# Editing a nanobody against a bacterial ABM domain-containing protein

Target, an ABM domain-containing protein: MSPPSPPCYAVIFVSKQSAQKDGYEETAEHMLELAKRQPGFLDVLSVRGENGTGITISYWTDEKAIKAWKDQPEHQQARWQGRTKWYEGYSVQIVKVERAYSL

Starting nanobody, numbered sequentially rather than by an antibody scheme: EVQVVESGGGLVQPGGSLRLSCAASGFTSSSGILSIGWYRQAPGNQHERVAIIGYGGGAAYPDSVKGRFTISRDNAKNTGYLQMNSLKSEDTAVYYCATRILSGIFGSETYWGQGTQVTVSS

Structure prediction before any mutation:
């Protein structure tokens, strides 16, 4: 439940899922396994609400690791499918985690 | 029940080396350990992260240990390692391993070991 200890970087992906869901779950599972194996990947948290709003936060050692993941060919292909098929819209924020605490 | 066990601590002279091990067991996640971190705490100080490594590799270190400490992991054995070289008296601390393992509700939990003492003294 708690985030990785700082310092680290996070990618905050907020999306609204469309009605077209063919292939989404299979691709999302594949992307998770692929991301996990990327150098610099530390952790991920993902939720999706009943109205199709989703939040995925991934945690990384540095910005270079984030850029390498963004440029990864299979990830780029999955991102294209998201843009054209699975998402009505989304936003991405890249942040540095300076402090963290948990209950 | 998840267990995290550190080993390899001890007394060493300045300039010496130690290798710490961190073995995790008792979890059911097929994803294994997402990340392994090493932390230390000396009397009168707050915790300091001295190394972290993700499942796919890629490590980060603070300036205080960069070039002297190296983290590695064996994913098949669910074990992490911290090689500590060129040890200094200021490296004296209790060293803790922290593992992040998926909890099954789209998040991970951190599991800590009990700590292993490293003492650098002439």
């Amino acid at each position: 439940m708690s985030p990785p200890s700082p310092p680290c970087y996070a990618v905050i992906f907020v999306s609204k899922q469309s009605a077209q869901k063919d292939g989404y779950e299979e691709t999302a599972e594949h992307m998770l396994e692929l991301a996990k194996r990327q150098p610099g990947f530390l952790d991920v948290l993902s939720v999706r609400g009943e109205n199709g709003t989703g939040i995925t936060i991934s945690y990384w050692t540095d910005e270079k690791a984030i850029k390498a993941w963004k440029d990864q060919p299979e990830h780029q292909q999955a991102r294209w499918q998201g843009r054209t098929k699975w998402y009505e819209g989304y936003s991405v924020q890249i942040v540095k985690v300076e402090r963290a605490y948990s209950l | 029940e998840v267990q995290v066990v550190e080993s390899g601590g001890g007394l060493v002279q300045p300039g010496g080396s130690l290798r710490l091990s961190c073995a995790a067991s008792g979890f059911t996640s097929s994803s294994g350990i997402l990340s392994i971190g090493w932390y230390r705490q000396a009397p009168g100080n707050q915790h300091e992260r001295v190394a972290i490594i993700g499942y796919g590799g890629g490590a980060a270190y603070p300036d205080s240990v960069k070039g002297r400490f190296t983290i590695s992991r064996d994913n098949a054995k669910n074990t992490g390692y911290l090689q500590m070289n060129s040890l200094k008296s200021e490296d004296t601390a209790v060293y803790y391993c922290a593992t992040r393992i998926l909890s099954g509700i789209f998040g991970s939990e951190t599991y800590w070991g009990q700590g292993t003492q490293v003492t650098v003294s002439s």

All structures and binding changes are computed, not measured, and reflect how a model judges each predicted interface.

## Ala60→Ser/Ser108→Lys

The binder's Ala60, in CDR2, rests on target Thr61, while Ser108, in CDR3, hydrogen-bonds to target Asp43. What happens with serine and lysine in their places?

Prediction: The variant ranks far lower, so the starting design remains the parent. No reliable binding arrangement emerges, and neither edit can be singled out.

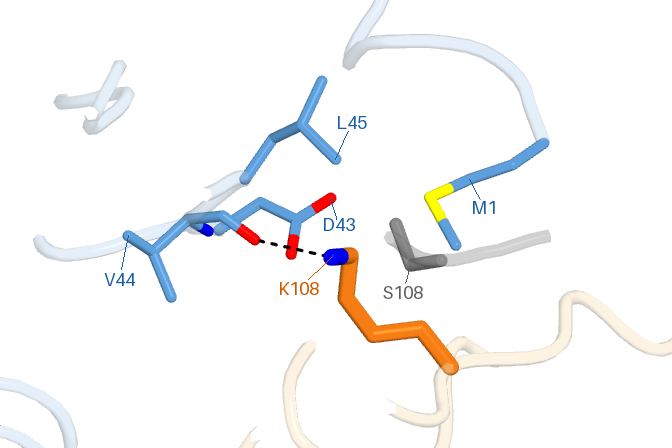
Ser108→Lys near target Asp43, Val44 and Leu45, with the old side chain gray, the new one orange and target residues blue. Dashes in these pictures mark polar contacts in a single prediction; some don't hold up in repeat predictions, and the text doesn't count them.

## Ala60→Val

What if the binder's Ala60, lying against target Thr61, grows into valine?

Prediction: The edit is predicted to improve binding, and this variant becomes the parent. Val60 touches both Leu42 and Thr61 of the target. The binder shifts, its Ser35 trading a hydrogen bond to the target's Leu42 backbone for one to Asp43. Valine's extra methyl groups probably cover this partly nonpolar patch better.

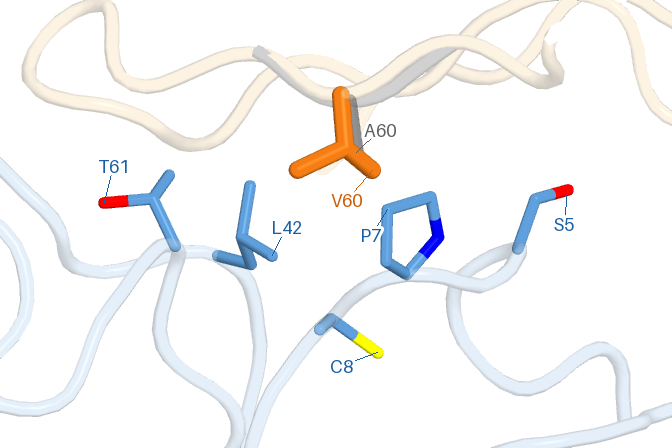
Ala60→Val near target Pro7, Leu42 and Thr61, with the old binder laid onto the new pose.

## Leu102→Ala

Leu102, in CDR3, leans on Leu32 in a target helix. Does trimming it to alanine matter?

Prediction: The ranking is essentially unchanged, and the parent stays. Ala102 has no lasting target contact, suggesting that the leucine pairing contributes little.

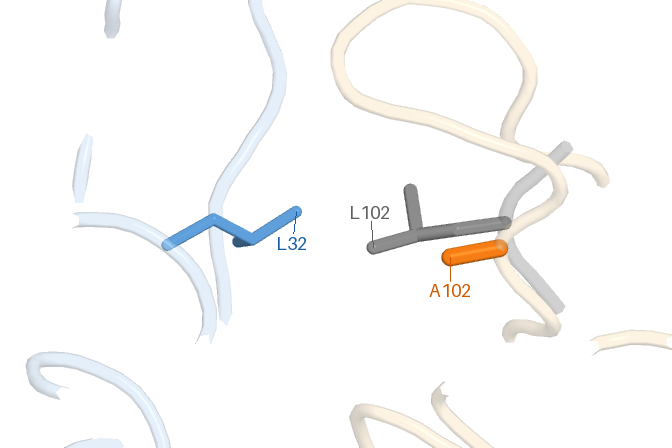
Leu102→Ala beside target Leu32.

## Arg100→Tyr

Arg100, in CDR3, forms a salt bridge with target Asp43 and hydrogen-bonds to the neighboring Val44 backbone. How does tyrosine compare?

Prediction: It ranks lower and is dropped. Tyr100 lies against target Pro4 instead, and the shifted binder loses the contact between its Val60 and target Leu42. A neutral ring probably cannot replace arginine's charge pairing with this strand.

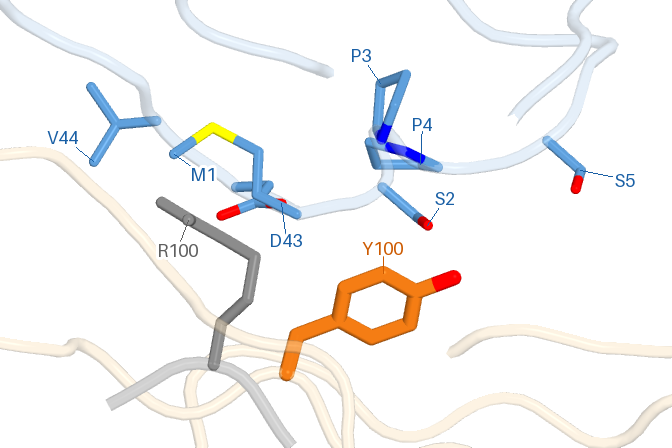
Arg100→Tyr with target Pro4, Asp43 and Val44.

## Gly57→Ile/Tyr61→Phe

In CDR2, Gly57 has no stable target contact, and Tyr61 grazes target Pro6 and Pro7. What do isoleucine and phenylalanine do here?

Prediction: The pair is predicted to impair binding severely and is discarded. The complex cannot be modelled confidently. Isoleucine may strain a turn that needs glycine's flexibility, although the lost tyrosine hydroxyl could also matter.

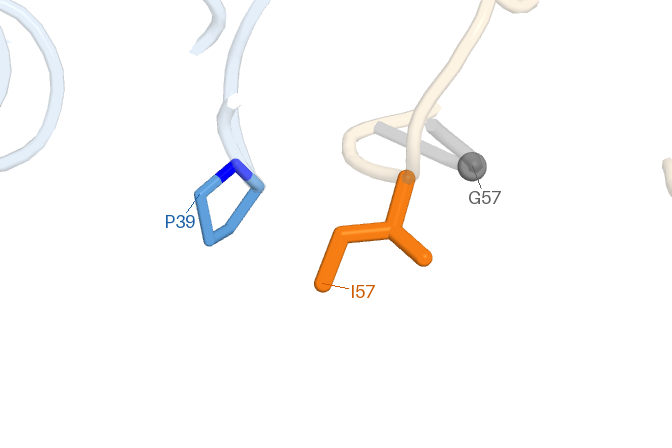
Gly57→Ile near target Pro39, with the variant laid onto the parent's pose.

## Leu102→Phe/Ile105→Val

Along the target helix, binder Leu102 meets Leu32, and binder Ile105 meets Ala28 and Glu29. What follows from a larger phenylalanine and a smaller valine?

Prediction: This variant ranks far below the parent, which is retained. The binder sits differently, with neither new residue holding a target contact. Added bulk, shortened reach or both may spoil the fit against the helix.

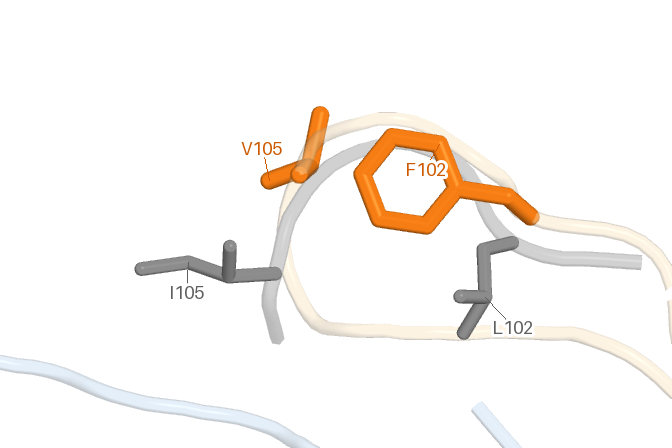
Leu102→Phe/Ile105→Val, with the old binder laid onto the new pose.

## Ala59→Val/Arg100→Gly

Binder Ala59 brushes target Leu42 and Thr61, while binder Arg100 engages target Asp43 and Val44. How do valine and glycine fare?

Prediction: They rank much lower and are not kept. The binder's placement is uncertain. Losing arginine's salt bridge is a plausible cause, consistent with Arg100→Tyr, but valine's share is unknown.

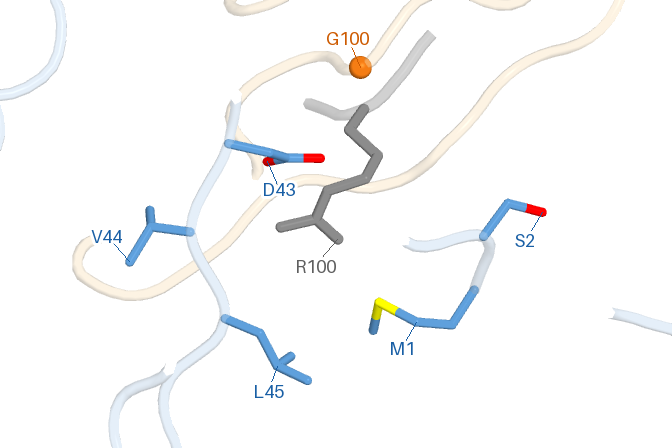
Arg100→Gly with target Asp43, Val44 and Leu45.

## Leu34→Ser/Ile53→Leu

Leu34, in CDR1, sits against target Phe41, and Ile53, in CDR2, skims target Leu42. What if they become serine and leucine?

Prediction: A large loss of binding is expected, so the parent stands. No dependable pose is found. Serine may remove useful nonpolar packing, or leucine's different branching may disturb CDR2.

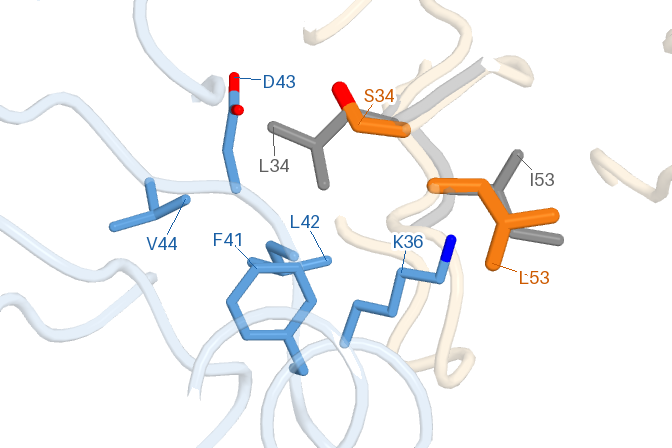
Leu34→Ser/Ile53→Leu near target Lys36, Phe41 and Leu42, with the variant laid onto the parent's pose.

## Ala59→Lys/Gly107→Arg

Binder Ala59 only brushes target Leu42 and Thr61, and binder Gly107 has no regular partner. What comes of adding two positive side chains?

Prediction: The variant ranks higher and becomes the parent. Lys59 makes the same faint contacts, and Arg107 makes no persistent ones, so the contacts do not explain the gain.

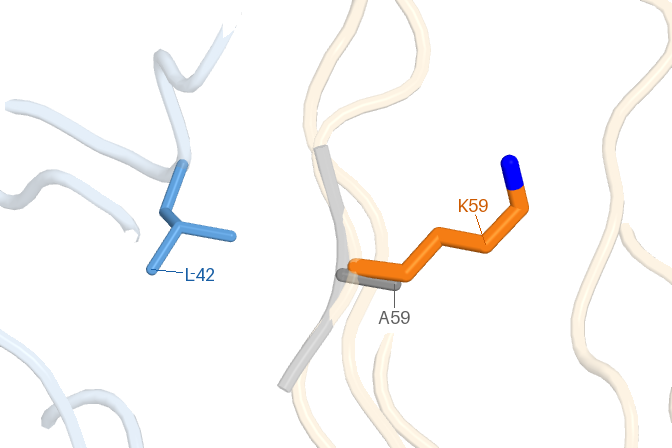
Ala59→Lys beside target Leu42.

## Lys59→Ala/Glu109→Lys

Binder Lys59 lightly touches target Leu42 and Thr61, while binder Glu109 has no settled contact. What if the first reverts to alanine and the second reverses charge?

Prediction: Modelled binding falls sharply, and both edits are dropped. Lys109 finds no steady partner either. Binder Arg100 loses its bond to target Val44, and binder Phe106 leaves target Val47 and Arg48, suggesting an indirect disturbance of CDR3.

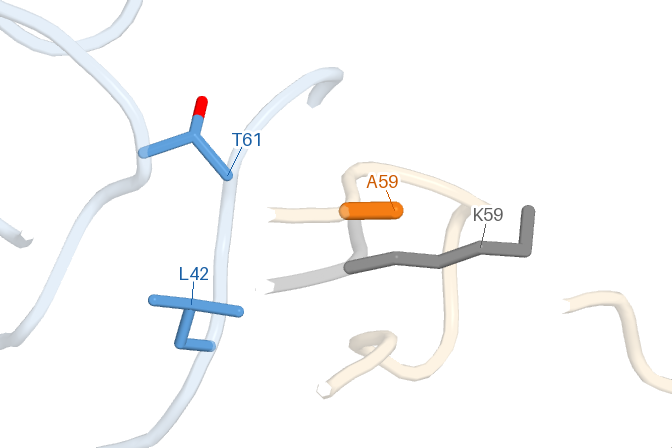
Lys59→Ala with target Leu42 and Thr61.

## Leu102→Ala/Ser108→Thr

In CDR3, Leu102 rests on target Leu32, and Ser108 grazes target Leu45. How do alanine and threonine work together?

Prediction: They are predicted to improve binding, and both are carried forward. Ala102 just reaches target Leu32, and Thr108 brushes target Val44 and Leu45. Binder Ile105 gives up target Ala28 but gains Leu32 and Ser46, and its backbone hydrogen-bonds to target Glu29. Since Leu102→Ala alone is neutral in an earlier parent, threonine or the combination probably helps reseat the loop.

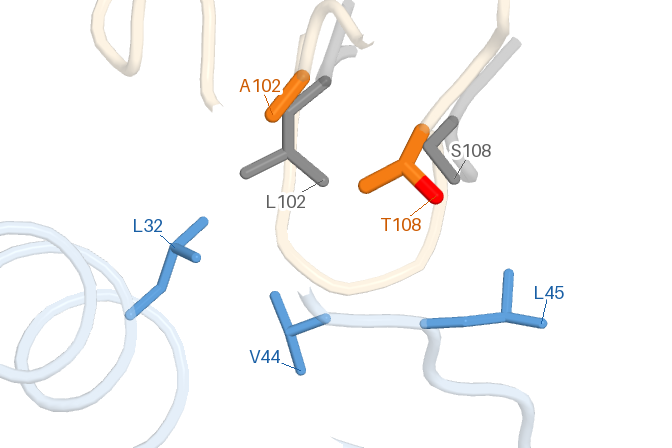
Leu102→Ala/Ser108→Thr with target Leu32, Val44 and Leu45.

## Lys59→Trp/Thr110→Tyr

Binder Lys59 now skims only target Thr61, and binder Thr110 has no consistent contact. What do two aromatic replacements bring?

Prediction: The variant ranks lower, leaving the parent in place. Trp59 grazes target Leu42 and Thr61, and Tyr110 meets target Ser2. However, binder Arg100 and Ile105 lose their hydrogen bonds to target Val44 and Glu29, which may outweigh the added packing.

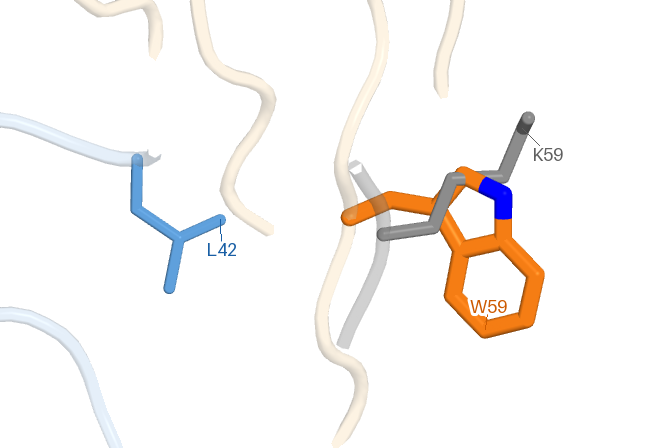
Lys59→Trp beside target Leu42.

## Lys59→Asp

What happens if binder Lys59, in slight contact with target Thr61, becomes a negatively charged aspartate?

Prediction: The two rank about level, and lysine stays. Asp59 makes only glancing contact with target Leu42 and Thr61, so a positive charge here appears unnecessary.

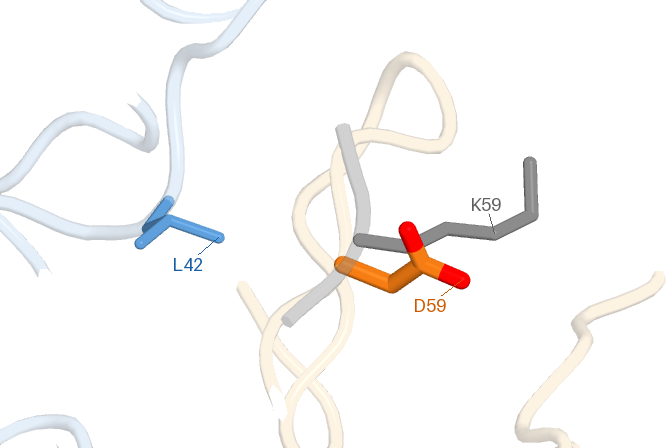
Lys59→Asp beside target Leu42.

## Tyr55→Arg/Phe106→Leu

Binder Tyr55 lies against the target's helical Lys36 and Arg37, while binder Phe106 covers target strand residues Ser46, Val47 and Arg48. What if arginine and leucine replace these rings?

Prediction: The edits are predicted to impair binding greatly and are set aside. No convincing pose results. Arginine may be repelled by the two basic residues, and leucine may cover the strand less well, but their effects cannot be separated.

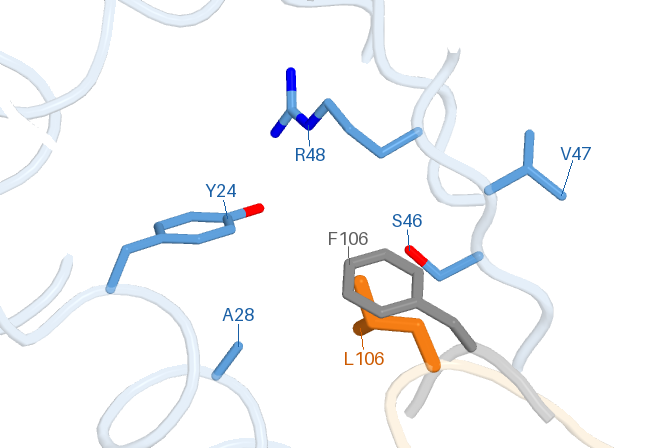
Phe106→Leu near target Ser46, Val47 and Arg48, with the variant laid onto the parent's pose.

## Tyr55→Phe/Ala102→Val

Binder Tyr55 contacts target Lys36 and Arg37, and binder Ala102 just reaches target Leu32. How do phenylalanine and valine compare?

Prediction: The variant ranks far lower, so the parent remains. Phe55 keeps the ring's contacts, and Val102 presses against target Leu32. Elsewhere, binder Val60 leaves target Thr61, and the hydrogen bonds to target Val44 and Glu29 disappear. Those losses may explain the drop, though either edit could be responsible.

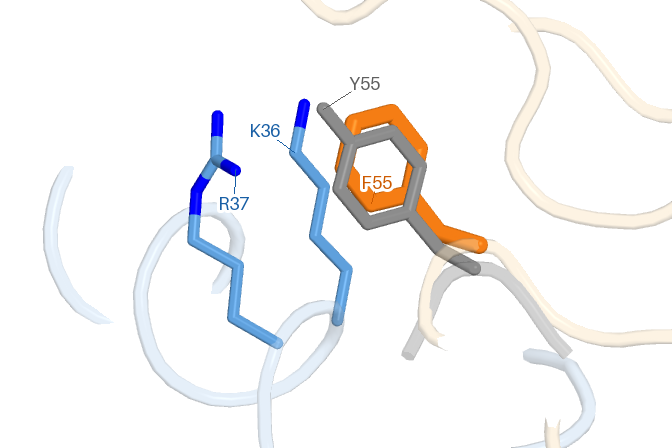
Tyr55→Phe with target Lys36 and Arg37.

## Gly54→Trp/Thr108→Ile

Binder Gly54 skims target Phe41 and Leu42, and binder Thr108 brushes target Val44 and Leu45. What is the effect of the more hydrophobic tryptophan and isoleucine?

Prediction: Computed binding is much poorer, and neither edit is kept. The binder cannot be placed reliably. There may be no room for tryptophan where glycine approaches the target, though isoleucine could contribute too.

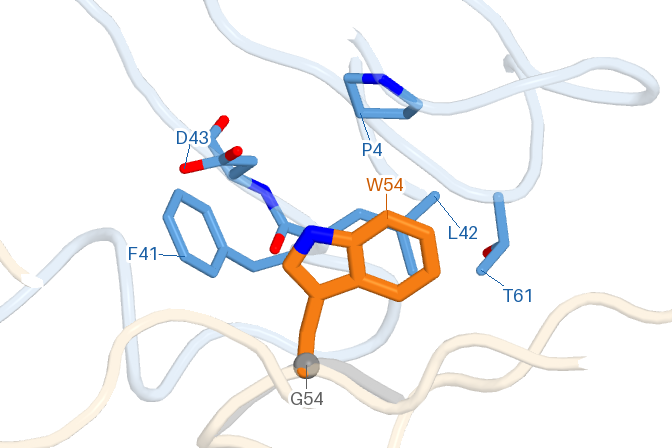
Gly54→Trp near target Phe41, Leu42 and Asp43, with the variant laid onto the parent's pose.

## Ser30→Tyr

Ser30, in CDR1, lightly touches target Glu33 and Lys36. What does a tyrosine change?

Prediction: The ranking hardly moves, and the parent is kept. Tyr30 only grazes target Glu33, so its ring seems to add little. Binder Ile105 returns to target Ala28 and loses its bond to Glu29 and its packing with Leu32 and Ser46, suggesting that these contacts are not individually decisive.

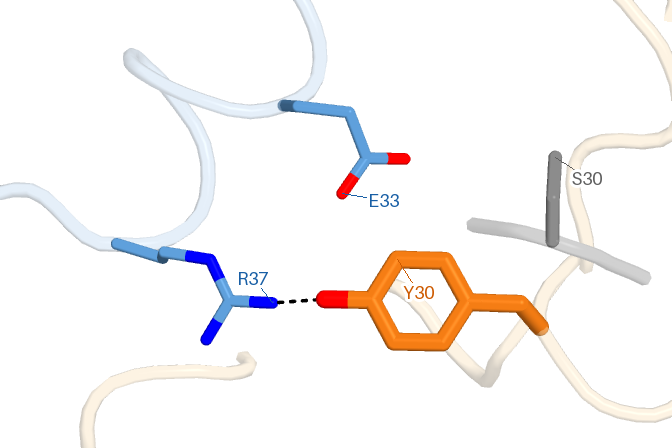
Ser30→Tyr with target Glu33 and Arg37.

## Ala59→Lys/Ala60→Val/Leu102→Ala/Gly107→Arg/Ser108→Thr

The best design carries these five edits and ranks far higher than the start, with moderate confidence in its predicted interface.

Final sequence: EVQVVESGGGLVQPGGSLRLSCAASGFTSSSGILSIGWYRQAPGNQHERVAIIGYGGGKVYPDSVKGRFTISRDNAKNTGYLQMNSLKSEDTAVYYCATRIASGIFRTETYWGQGTQVTVSS

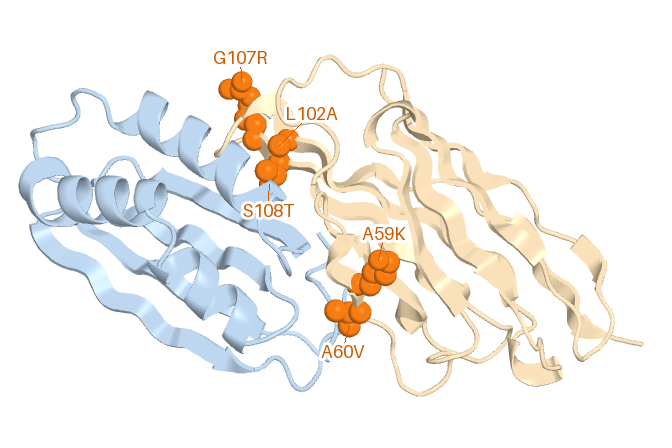
The final complex, with the target pale blue, the binder pale orange and side chains that differ from the start as orange spheres.

## What does this target want from a binder?

The predictions favor a binder that spans the target's Leu42–Arg48 strand and the helix carrying Glu29 and Lys36. Along the strand, they favor a small branched nonpolar residue, binder Val60, against target Leu42 and nearby Thr61, and a positive one, binder Arg100, paired with target Asp43. The binder's aromatic Phe106 covers target Ser46 to Arg48.

On the helix, binder Tyr55 lies against target Lys36 and Arg37, while the binder's aliphatic Leu34 and Ile105 meet target Lys36 and Leu32, respectively. The backbones of binder Ser31 and Gly56 add hydrogen bonds to target Lys36. Support for keeping binder Leu34, Tyr55, Ile105 and Phe106 is tentative, since each is changed only alongside another edit.

The predictions also favor binder Ala102 together with Thr108, and tolerate either charge at binder position 59. They argue against replacing Arg100 and, less certainly, against enlarging Gly54 or Gly57, reversing Glu109's charge, or adding peripheral contacts at the expense of the bond to the target's Val44 backbone.